Mutating a nanobody against a Deinococcus DUF2188 protein

The site on this target, a DUF2188 domain-containing protein from Deinococcus, presents several kinds of chemistry at once. A binder has to cover a loop bearing phenylalanine and proline, meet a polar stretch around a histidine, and cross strands that carry both an arginine and a glutamate. Every structure and every change in binding described here is computed, and none is measured.

Target sequence: MDGRHPGHAGQGAAAGMFTITDHRSGRTHTAPDLASARAAIQGAQEATVCDEDGVIRATTRNGIYTPCNEHGFPEKASHAA

Starting nanobody: QVQLQESGGGLVQAGGSLRLSCAASGRTFSIRAVGWFRKAPGKEREFVAAIRLSSGKTYYADSVKGRFAFSRDNAKNTVYLQMNSLKPEDTAVYYCVALEAVPSPYGTREYTFYWGQGTQVTVSS

The two are predicted to dock like this:
Amino acid sequence: MDGRHPGHAGQGAAAGMFTITDHRSGRTHTAPDLASARAAIQGAQEATVCDEDGVIRATTRNGIYTPCNEHGFPEKASHAA
Amino acid sequence: QVQLQESGGGLVQAGGSLRLSCAASGRTFSIRAVGWFRKAPGKEREFVAAIRLSSGKTYYADSVKGRFAFSRDNAKNTVYLQMNSLKPEDTAVYYCVALEAVPSPYGTREYTFYWGQGTQVTVSS
């Protein structure tokens, strides 16, 4: 039986493994690149993307998506206007 | 549940030093990291520095590396940013931000950012 390998998306890229955690269910899974991991949480109410070093690269809280820089802080500072 | 208060900003001559403070109150034991951002007139907000509290590991923007350094006083729930060799281009409102890890009902760790109100740093020529 020839099974396909859907995980080949990360082949040859500067890919790491990103952990996606859904805090509404407690479920975790992985993605091979940052863009895929970030996309996976943009519809979530409570979720986190971490890289292999445990650095937070995105969060969703109350449905609000926040991408995070390589140091685990928001890519832009948000303030109530 | 976490409130942040920046202090230590002010007016200083080029080449001088200032120490910024970020004092946390509320449920501070769950704070995992503290960072600093700055906003200068006519520029986008930019990352300045961060510290991971459990490991003490620090990160600095290239523009401040070697001039800025973290320290902390755990008894006061305060993180300090020592700013040396200040330049006019360091003039900005500096904001601290804290990363809190909060337990979810499902046994995972949710992450929340808390922002301070900002402190003005002005470096004269």

Numbering is sequential along each chain and follows no antibody scheme. In the starting model, the binder's CDR3 reaches from target His23 past Arg61 to Phe73, while its CDR1, CDR2 and framework gather around target His71, Phe73 and Pro74. Each round mutates the baseline, meaning the best binder so far.

Round 1 makes p.Tyr106Asp in CDR3, where the tyrosine lies against target Arg24, Ser25 and Gly26. Carrying it, the binder forms a predicted interaction far weaker than the baseline's. No reliable pose emerges. An acid near an arginine looks attractive, but aspartate may be too short to cover this loop and too costly to strip of water.

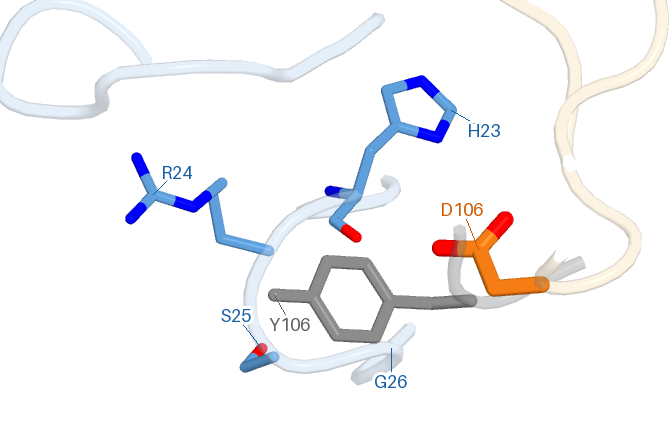
The site of p.Tyr106Asp, with the old side chain gray, the new one orange and target His23 to Gly26 blue. Throughout, dashed lines are the polar contacts of just the one model drawn; the text follows the consensus of the predictions, so the two can differ.

Round 2 makes p.Val102Thr/p.Thr112Asp in CDR3. Val102 has no lasting contact with the target, and Thr112 hydrogen-bonds to target Arg61. With this pair, the binder is predicted to bind like the baseline, which stays. Thr102 finds no steady partner, while Asp112 forms a salt bridge with Arg61, its benefit perhaps cancelled by desolvation or by the binder's nearby Glu110.

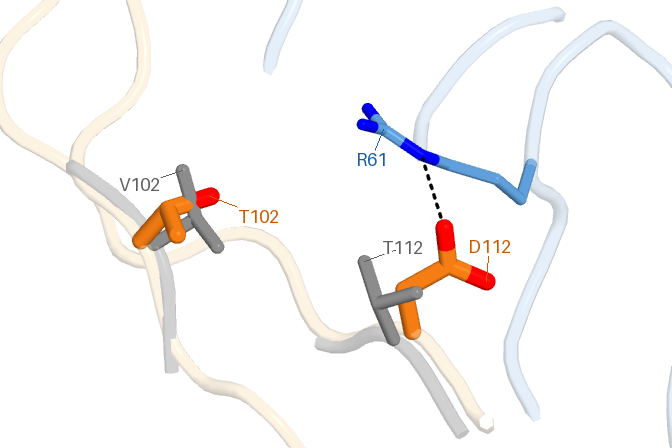
The mutations p.Val102Thr/p.Thr112Asp, with target Arg61.

Round 3 considers p.Leu99Phe/p.Arg109Lys in CDR3. Leu99 rests on target Ile56, and Arg109 hydrogen-bonds through its backbone to target His23. The pair worsens computed binding sharply, and the binder cannot be placed with confidence. Lysine could keep a backbone bond, so crowding by the new ring is my guess, though neither mutation is tested alone.

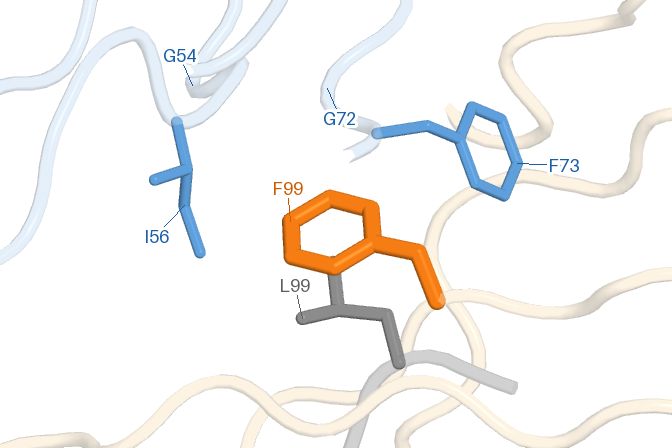
The site of p.Leu99Phe, with target Ile56 and Phe73.

Round 4 brings p.Arg52Lys/p.Thr108Gly. Arg52 in CDR2 grazes target Val55, while Thr108 in CDR3 touches target Thr21 and Gly26 and hydrogen-bonds to His23. My read is a large loss in predicted affinity. The pose is uncertain, but glycine removes a side chain that both packs and bonds, and it may also loosen the loop.

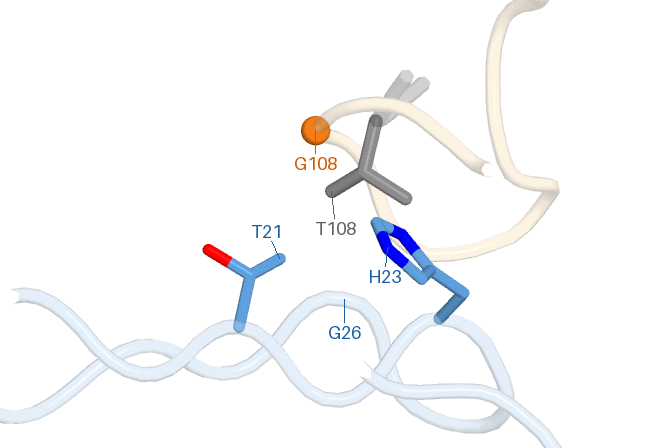
The mutation p.Thr108Gly, laid onto the earlier pose beside target Thr21, His23 and Gly26.

Round 5 makes p.Arg109Leu, at the residue whose backbone bonds to target His23. Carrying it, the binder forms a stronger modelled interaction than the baseline does, and it becomes the new baseline. Leu109 keeps the same bond, so the contacts do not explain the gain. Shedding a positive charge near an arginine-bearing surface may help.

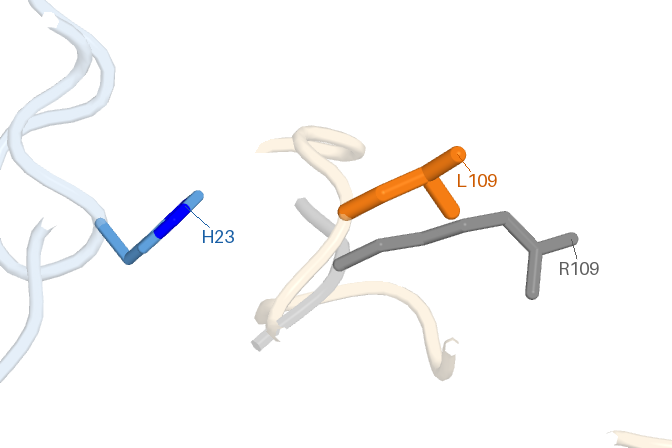
The site of p.Arg109Leu, with target His23.

Round 6 changes CDR3 aromatics with p.Tyr111Trp/p.Phe113Leu. Tyr111 sits on target Thr48 and Ile56, and Phe113 on target Cys68, Phe73 and Pro74. This binder is expected to bind far worse than the baseline, and it has no dependable pose. Tryptophan may be too large for one site, leucine may underfill the other, or both.

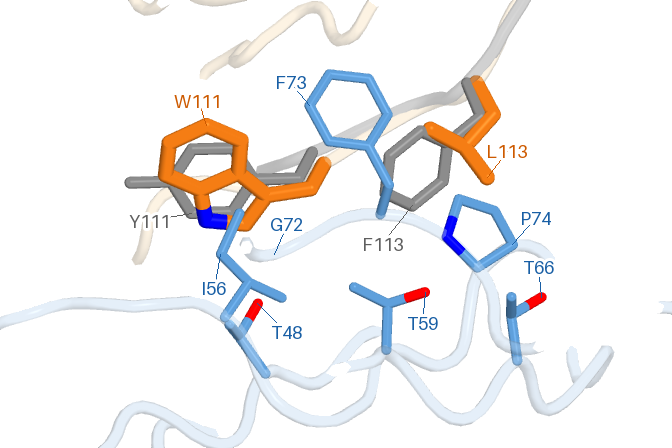
The mutations p.Tyr111Trp/p.Phe113Leu, laid onto the earlier pose with target Thr48, Ile56, Phe73 and Pro74.

Round 7 considers p.Tyr106Thr/p.Thr108Ser/p.Leu109Pro. Tyr106 covers target Arg24 to Gly26, Thr108 touches target Thr21, and both Thr108 and Leu109 bond to target His23. The combination greatly worsens predicted binding, leaving the complex unresolved. Proline restricts the backbone and lacks an amide hydrogen, and the other mutations trim packing surface, so any of them could contribute.

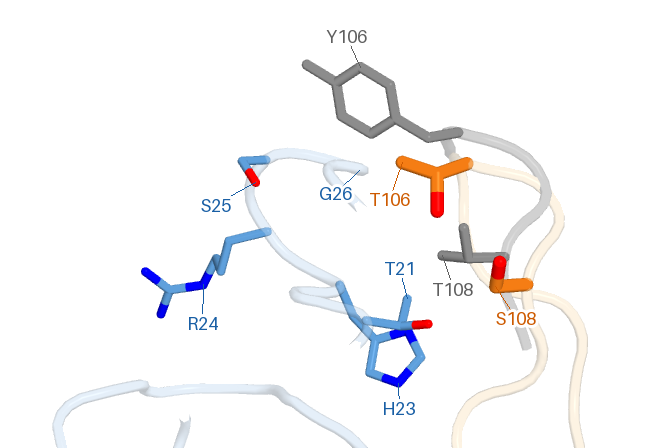
The mutations p.Tyr106Thr/p.Thr108Ser, with target Thr21 and His23 to Gly26.

Round 8 spans the CDRs with p.Ala33Pro/p.Tyr59Asn/p.Thr112Val. Ala33 touches target Phe73, Tyr59 leans on target His71, and Thr112 bonds to target Arg61. I read this as a steep drop in computed affinity. No trustworthy pose shows why, though valine cannot replace threonine's hydroxyl, asparagine offers no ring, and proline may distort the end of CDR1.

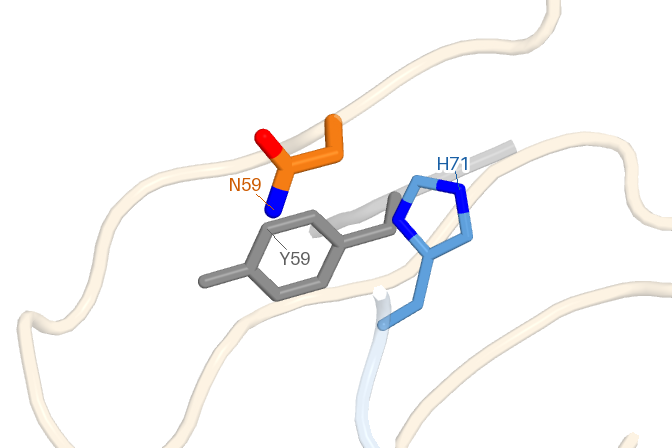
The site of p.Tyr59Asn, with target His71.

Round 9 makes p.Phe113Trp, enlarging the ring that meets target Cys68, Phe73 and Pro74. The binder's predicted interaction is weaker than the baseline's. Yet Trp113 keeps those partners, adds target Ile56 and Thr59, and hydrogen-bonds to the backbone of target Gly72. Binder Leu99, Tyr106 and Thr108 also gain contacts, while framework Trp115 loses target Pro74. The bigger ring may displace its neighbour or fit under strain, so added contacts need not mean a better design.

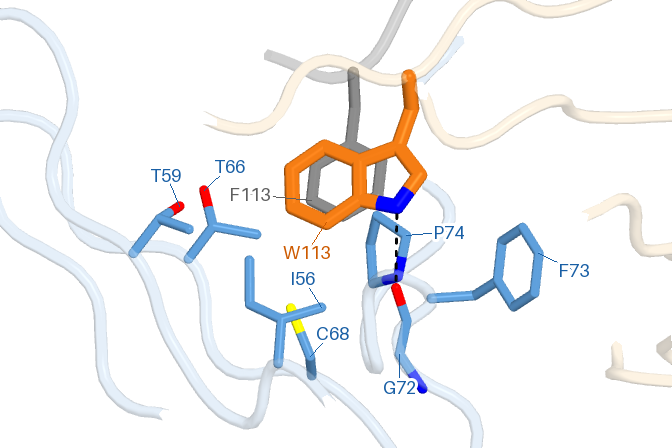
The site of p.Phe113Trp, with target Ile56, Thr59, Cys68 and Gly72 to Pro74.

Round 10 makes p.Tyr106Lys, replacing the ring along target Arg24, Ser25 and Gly26. Carrying it, the binder is modelled to bind like the baseline, so the mutation is not adopted. Lys106 covers the same residues, which suggests that reach matters more here than aromaticity.

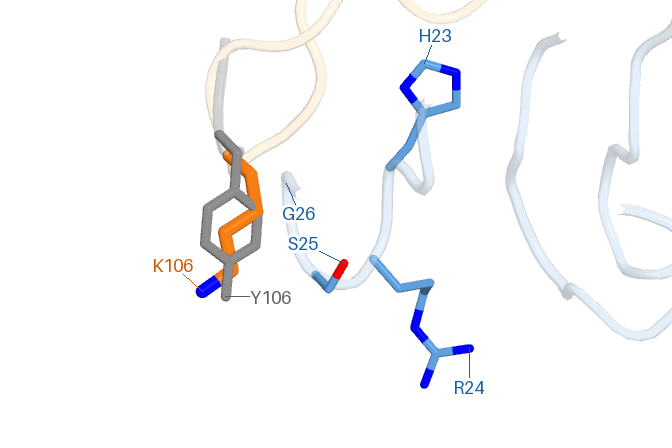
The site of p.Tyr106Lys, with target His23 to Gly26.

Round 11 considers p.Arg52His/p.Val97Tyr/p.Thr112Phe. In this baseline Arg52 bonds to the backbone of target His71, Val97 touches target Phe73, and Thr112 bonds to target Arg61. Together they make predicted binding much worse, with no credible placement. Lost hydrogen bonds and crowding around Phe73 are both plausible causes.

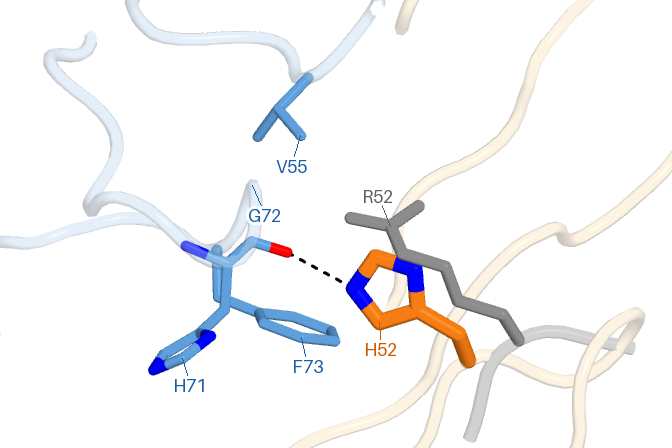
The site of p.Arg52His, with target Val55 and His71 to Phe73.

Round 12 brings p.Tyr106Phe/p.Glu110Asp/p.Phe113Leu. Tyr106 lines target Arg24 to Gly26, Glu110 touches target His23 close to the like-charged target Glu46, and Phe113 meets target Cys68, Phe73 and Pro74. My read is a large loss in expected affinity, and the pose is unreliable. Each swap looks conservative, but Leu113 also appeared in round 6, making it a suspect without isolating it.

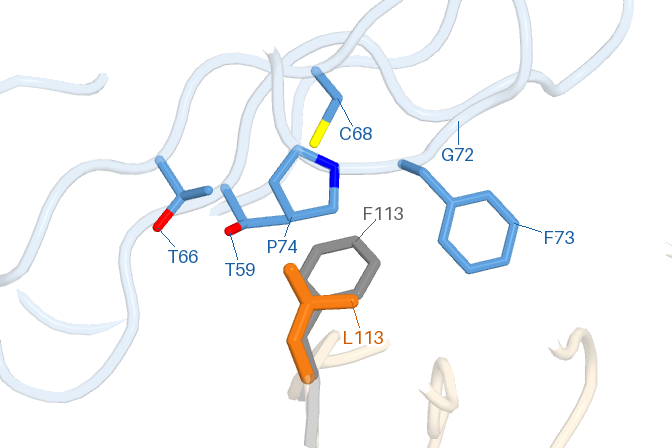
The mutation p.Phe113Leu, laid onto the earlier pose with target Cys68, Phe73 and Pro74.

Round 13 makes p.Tyr59Thr/p.Tyr106Leu, replacing the rings against target His71 and target Arg24 to Gly26, respectively. The binder forms a weaker computed interaction than the baseline does. Thr59 only brushes His71, and Leu106 holds just Ser25. Shorter side chains seem to leave both patches less well covered, though the share of each is unknown.

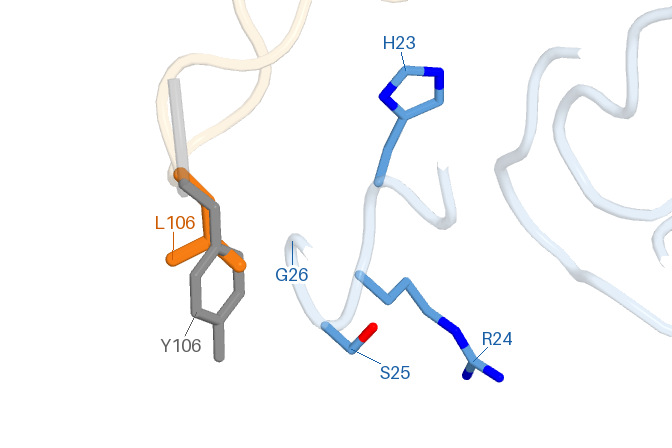
The site of p.Tyr106Leu, with target His23 to Gly26.

Round 14 makes p.Ala33Gly/p.Tyr106Lys. Ala33 contacts target Phe73, and Tyr106 lies along target Arg24 to Gly26. Carrying both, the binder is predicted to bind better and becomes the baseline. Lys106 keeps the loop contacts. Gly33 scarcely reaches Phe73, but binder Leu99 now packs against that ring, and Thr108 regains target Gly26. Since lysine alone was neutral, glycine probably makes the difference, perhaps by giving Phe73 room to settle.

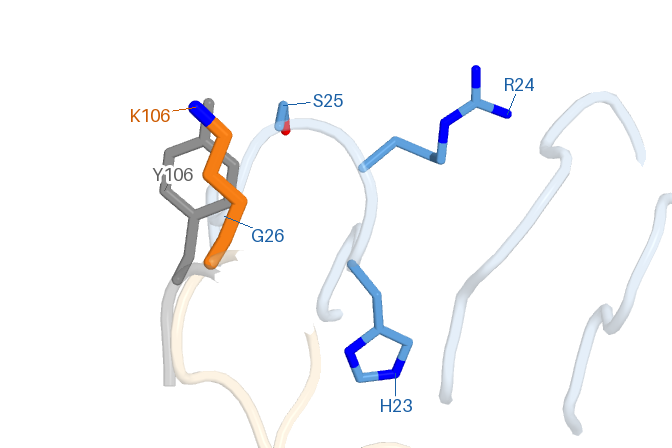
The mutation p.Tyr106Lys beside target Arg24, Ser25 and Gly26.

Round 15 considers p.Lys106Tyr/p.Phe113Tyr. Lys106 follows target Arg24 to Gly26, and Phe113 nestles among target Cys68, Gly72, Phe73 and Pro74. The pair severely worsens modelled binding and yields no convincing pose. Tyrosine and lysine were interchangeable at 106 earlier, so suspicion falls on the new hydroxyl at 113, which may lack room or a partner.

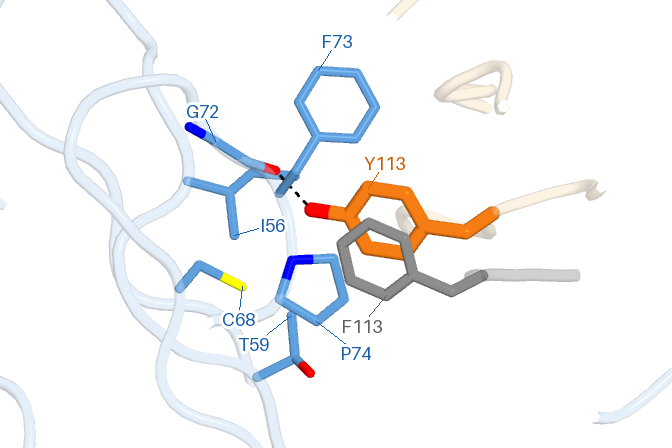
The site of p.Phe113Tyr, with target Cys68 and Gly72 to Pro74.

Round 16 brings p.Val102Thr/p.Glu110Leu/p.Thr112Asp. Val102 has no steady partner, Glu110 lies on target His23 near target Glu46, and Thr112 bonds to target Arg61. My read is a gain in predicted affinity, and all three enter the baseline. Leu110 packs against His23 and Arg61, Asp112 makes a salt bridge to Arg61, and Thr102 stays free. The mutations at 102 and 112 were neutral in round 2, on an earlier baseline, which points to Leu110. It probably relieves repulsion from Glu46, and may let the salt bridge pay off.

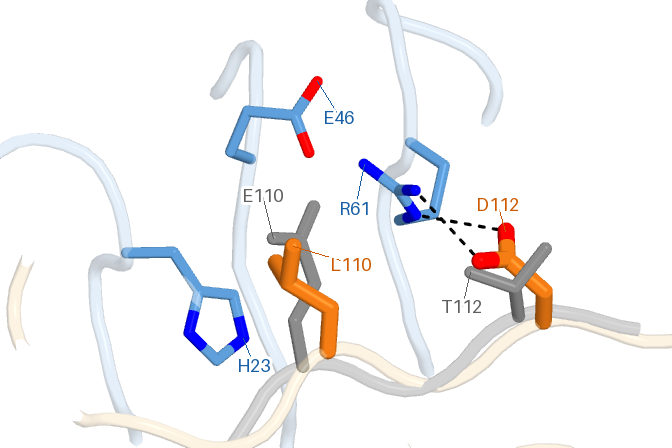
The mutations p.Glu110Leu/p.Thr112Asp, with target His23, Glu46 and Arg61.

Round 17 makes p.Val34Ile/p.Ser104Tyr. Val34 in CDR1 skims target Phe73, and Ser104 in CDR3 hardly meets target His23. The binder's predicted interaction is far weaker than the baseline's. Ile34 remains marginal and Tyr104 now rests against His23, so the contacts do not account for the loss. The added bulk may disturb the nanobody's own structure.

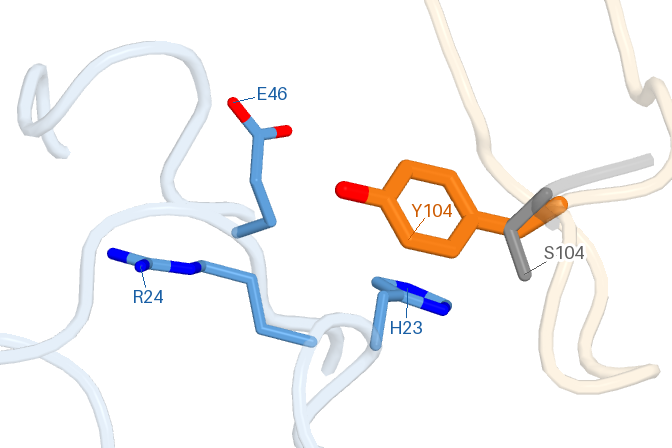
The site of p.Ser104Tyr, with target His23, Arg24 and Glu46.

Round 18 makes p.Gly33Phe/p.Ala50Val/p.Asp112Tyr. Gly33 lightly touches target Phe73, Ala50 in CDR2 packs against it, and Asp112 pairs with target Arg61. Carrying these, the binder is expected to bind far worse than the baseline, and its position is undetermined. The mutations remove the acid of the salt bridge and probably fill space that Phe73 needs.

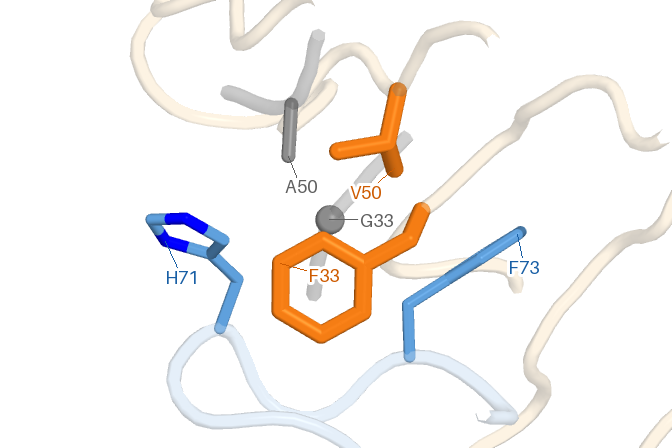
The mutations p.Gly33Phe/p.Ala50Val, with target His71 and Phe73.

The best design overall comes from round 16 and carries p.Ala33Gly/p.Val102Thr/p.Tyr106Lys/p.Arg109Leu/p.Glu110Leu/p.Thr112Asp. Its interface is modelled with confidence, and its predicted binding is far better than that of the start.

Final sequence: QVQLQESGGGLVQAGGSLRLSCAASGRTFSIRGVGWFRKAPGKEREFVAAIRLSSGKTYYADSVKGRFAFSRDNAKNTVYLQMNSLKPEDTAVYYCVALEATPSPKGTLLYDFYWGQGTQVTVSS

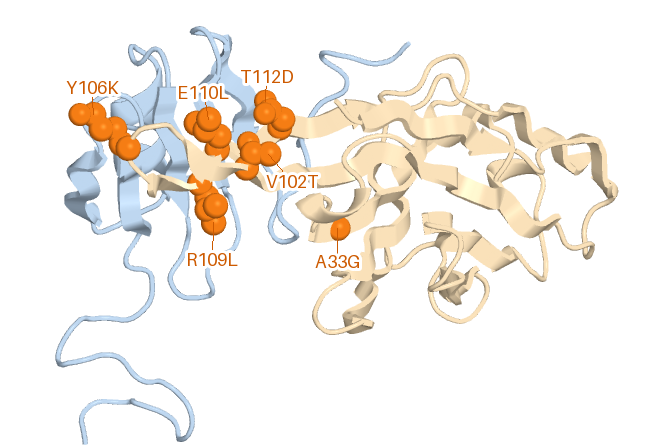
The whole final complex, with the target pale blue, the binder pale orange and side chains that differ from the start as orange spheres.

The predictions favor a binder that gives target Phe73 a roomy nonpolar cradle, with small residues at binder positions 33 and 50 and walls formed by Phe37, Val97, Leu99 and Phe113. Phenylalanine is preferred at 113, where tryptophan alone does worse and every combination containing leucine or tyrosine does far worse. The best design also keeps its Phe47 and Tyr59 rings on target His71, Tyr111 on target Thr48 and Ile56, and Trp115 on target Pro74.

Across the polar part of the site, the predictions favor a long side chain, lysine or tyrosine, at binder position 106, a threonine at 108 bonded to target His23, and leucine over arginine at 109. They also favor a nonpolar residue at 110 together with an aspartate at 112 facing target Arg61. They argue against an acid at 106 or beside target Glu46 and, on the less direct evidence of combined mutations, against extra bulk around target Phe73, glycine or proline in the stretch that bonds to target His23, and nonpolar or aromatic side chains at binder position 112.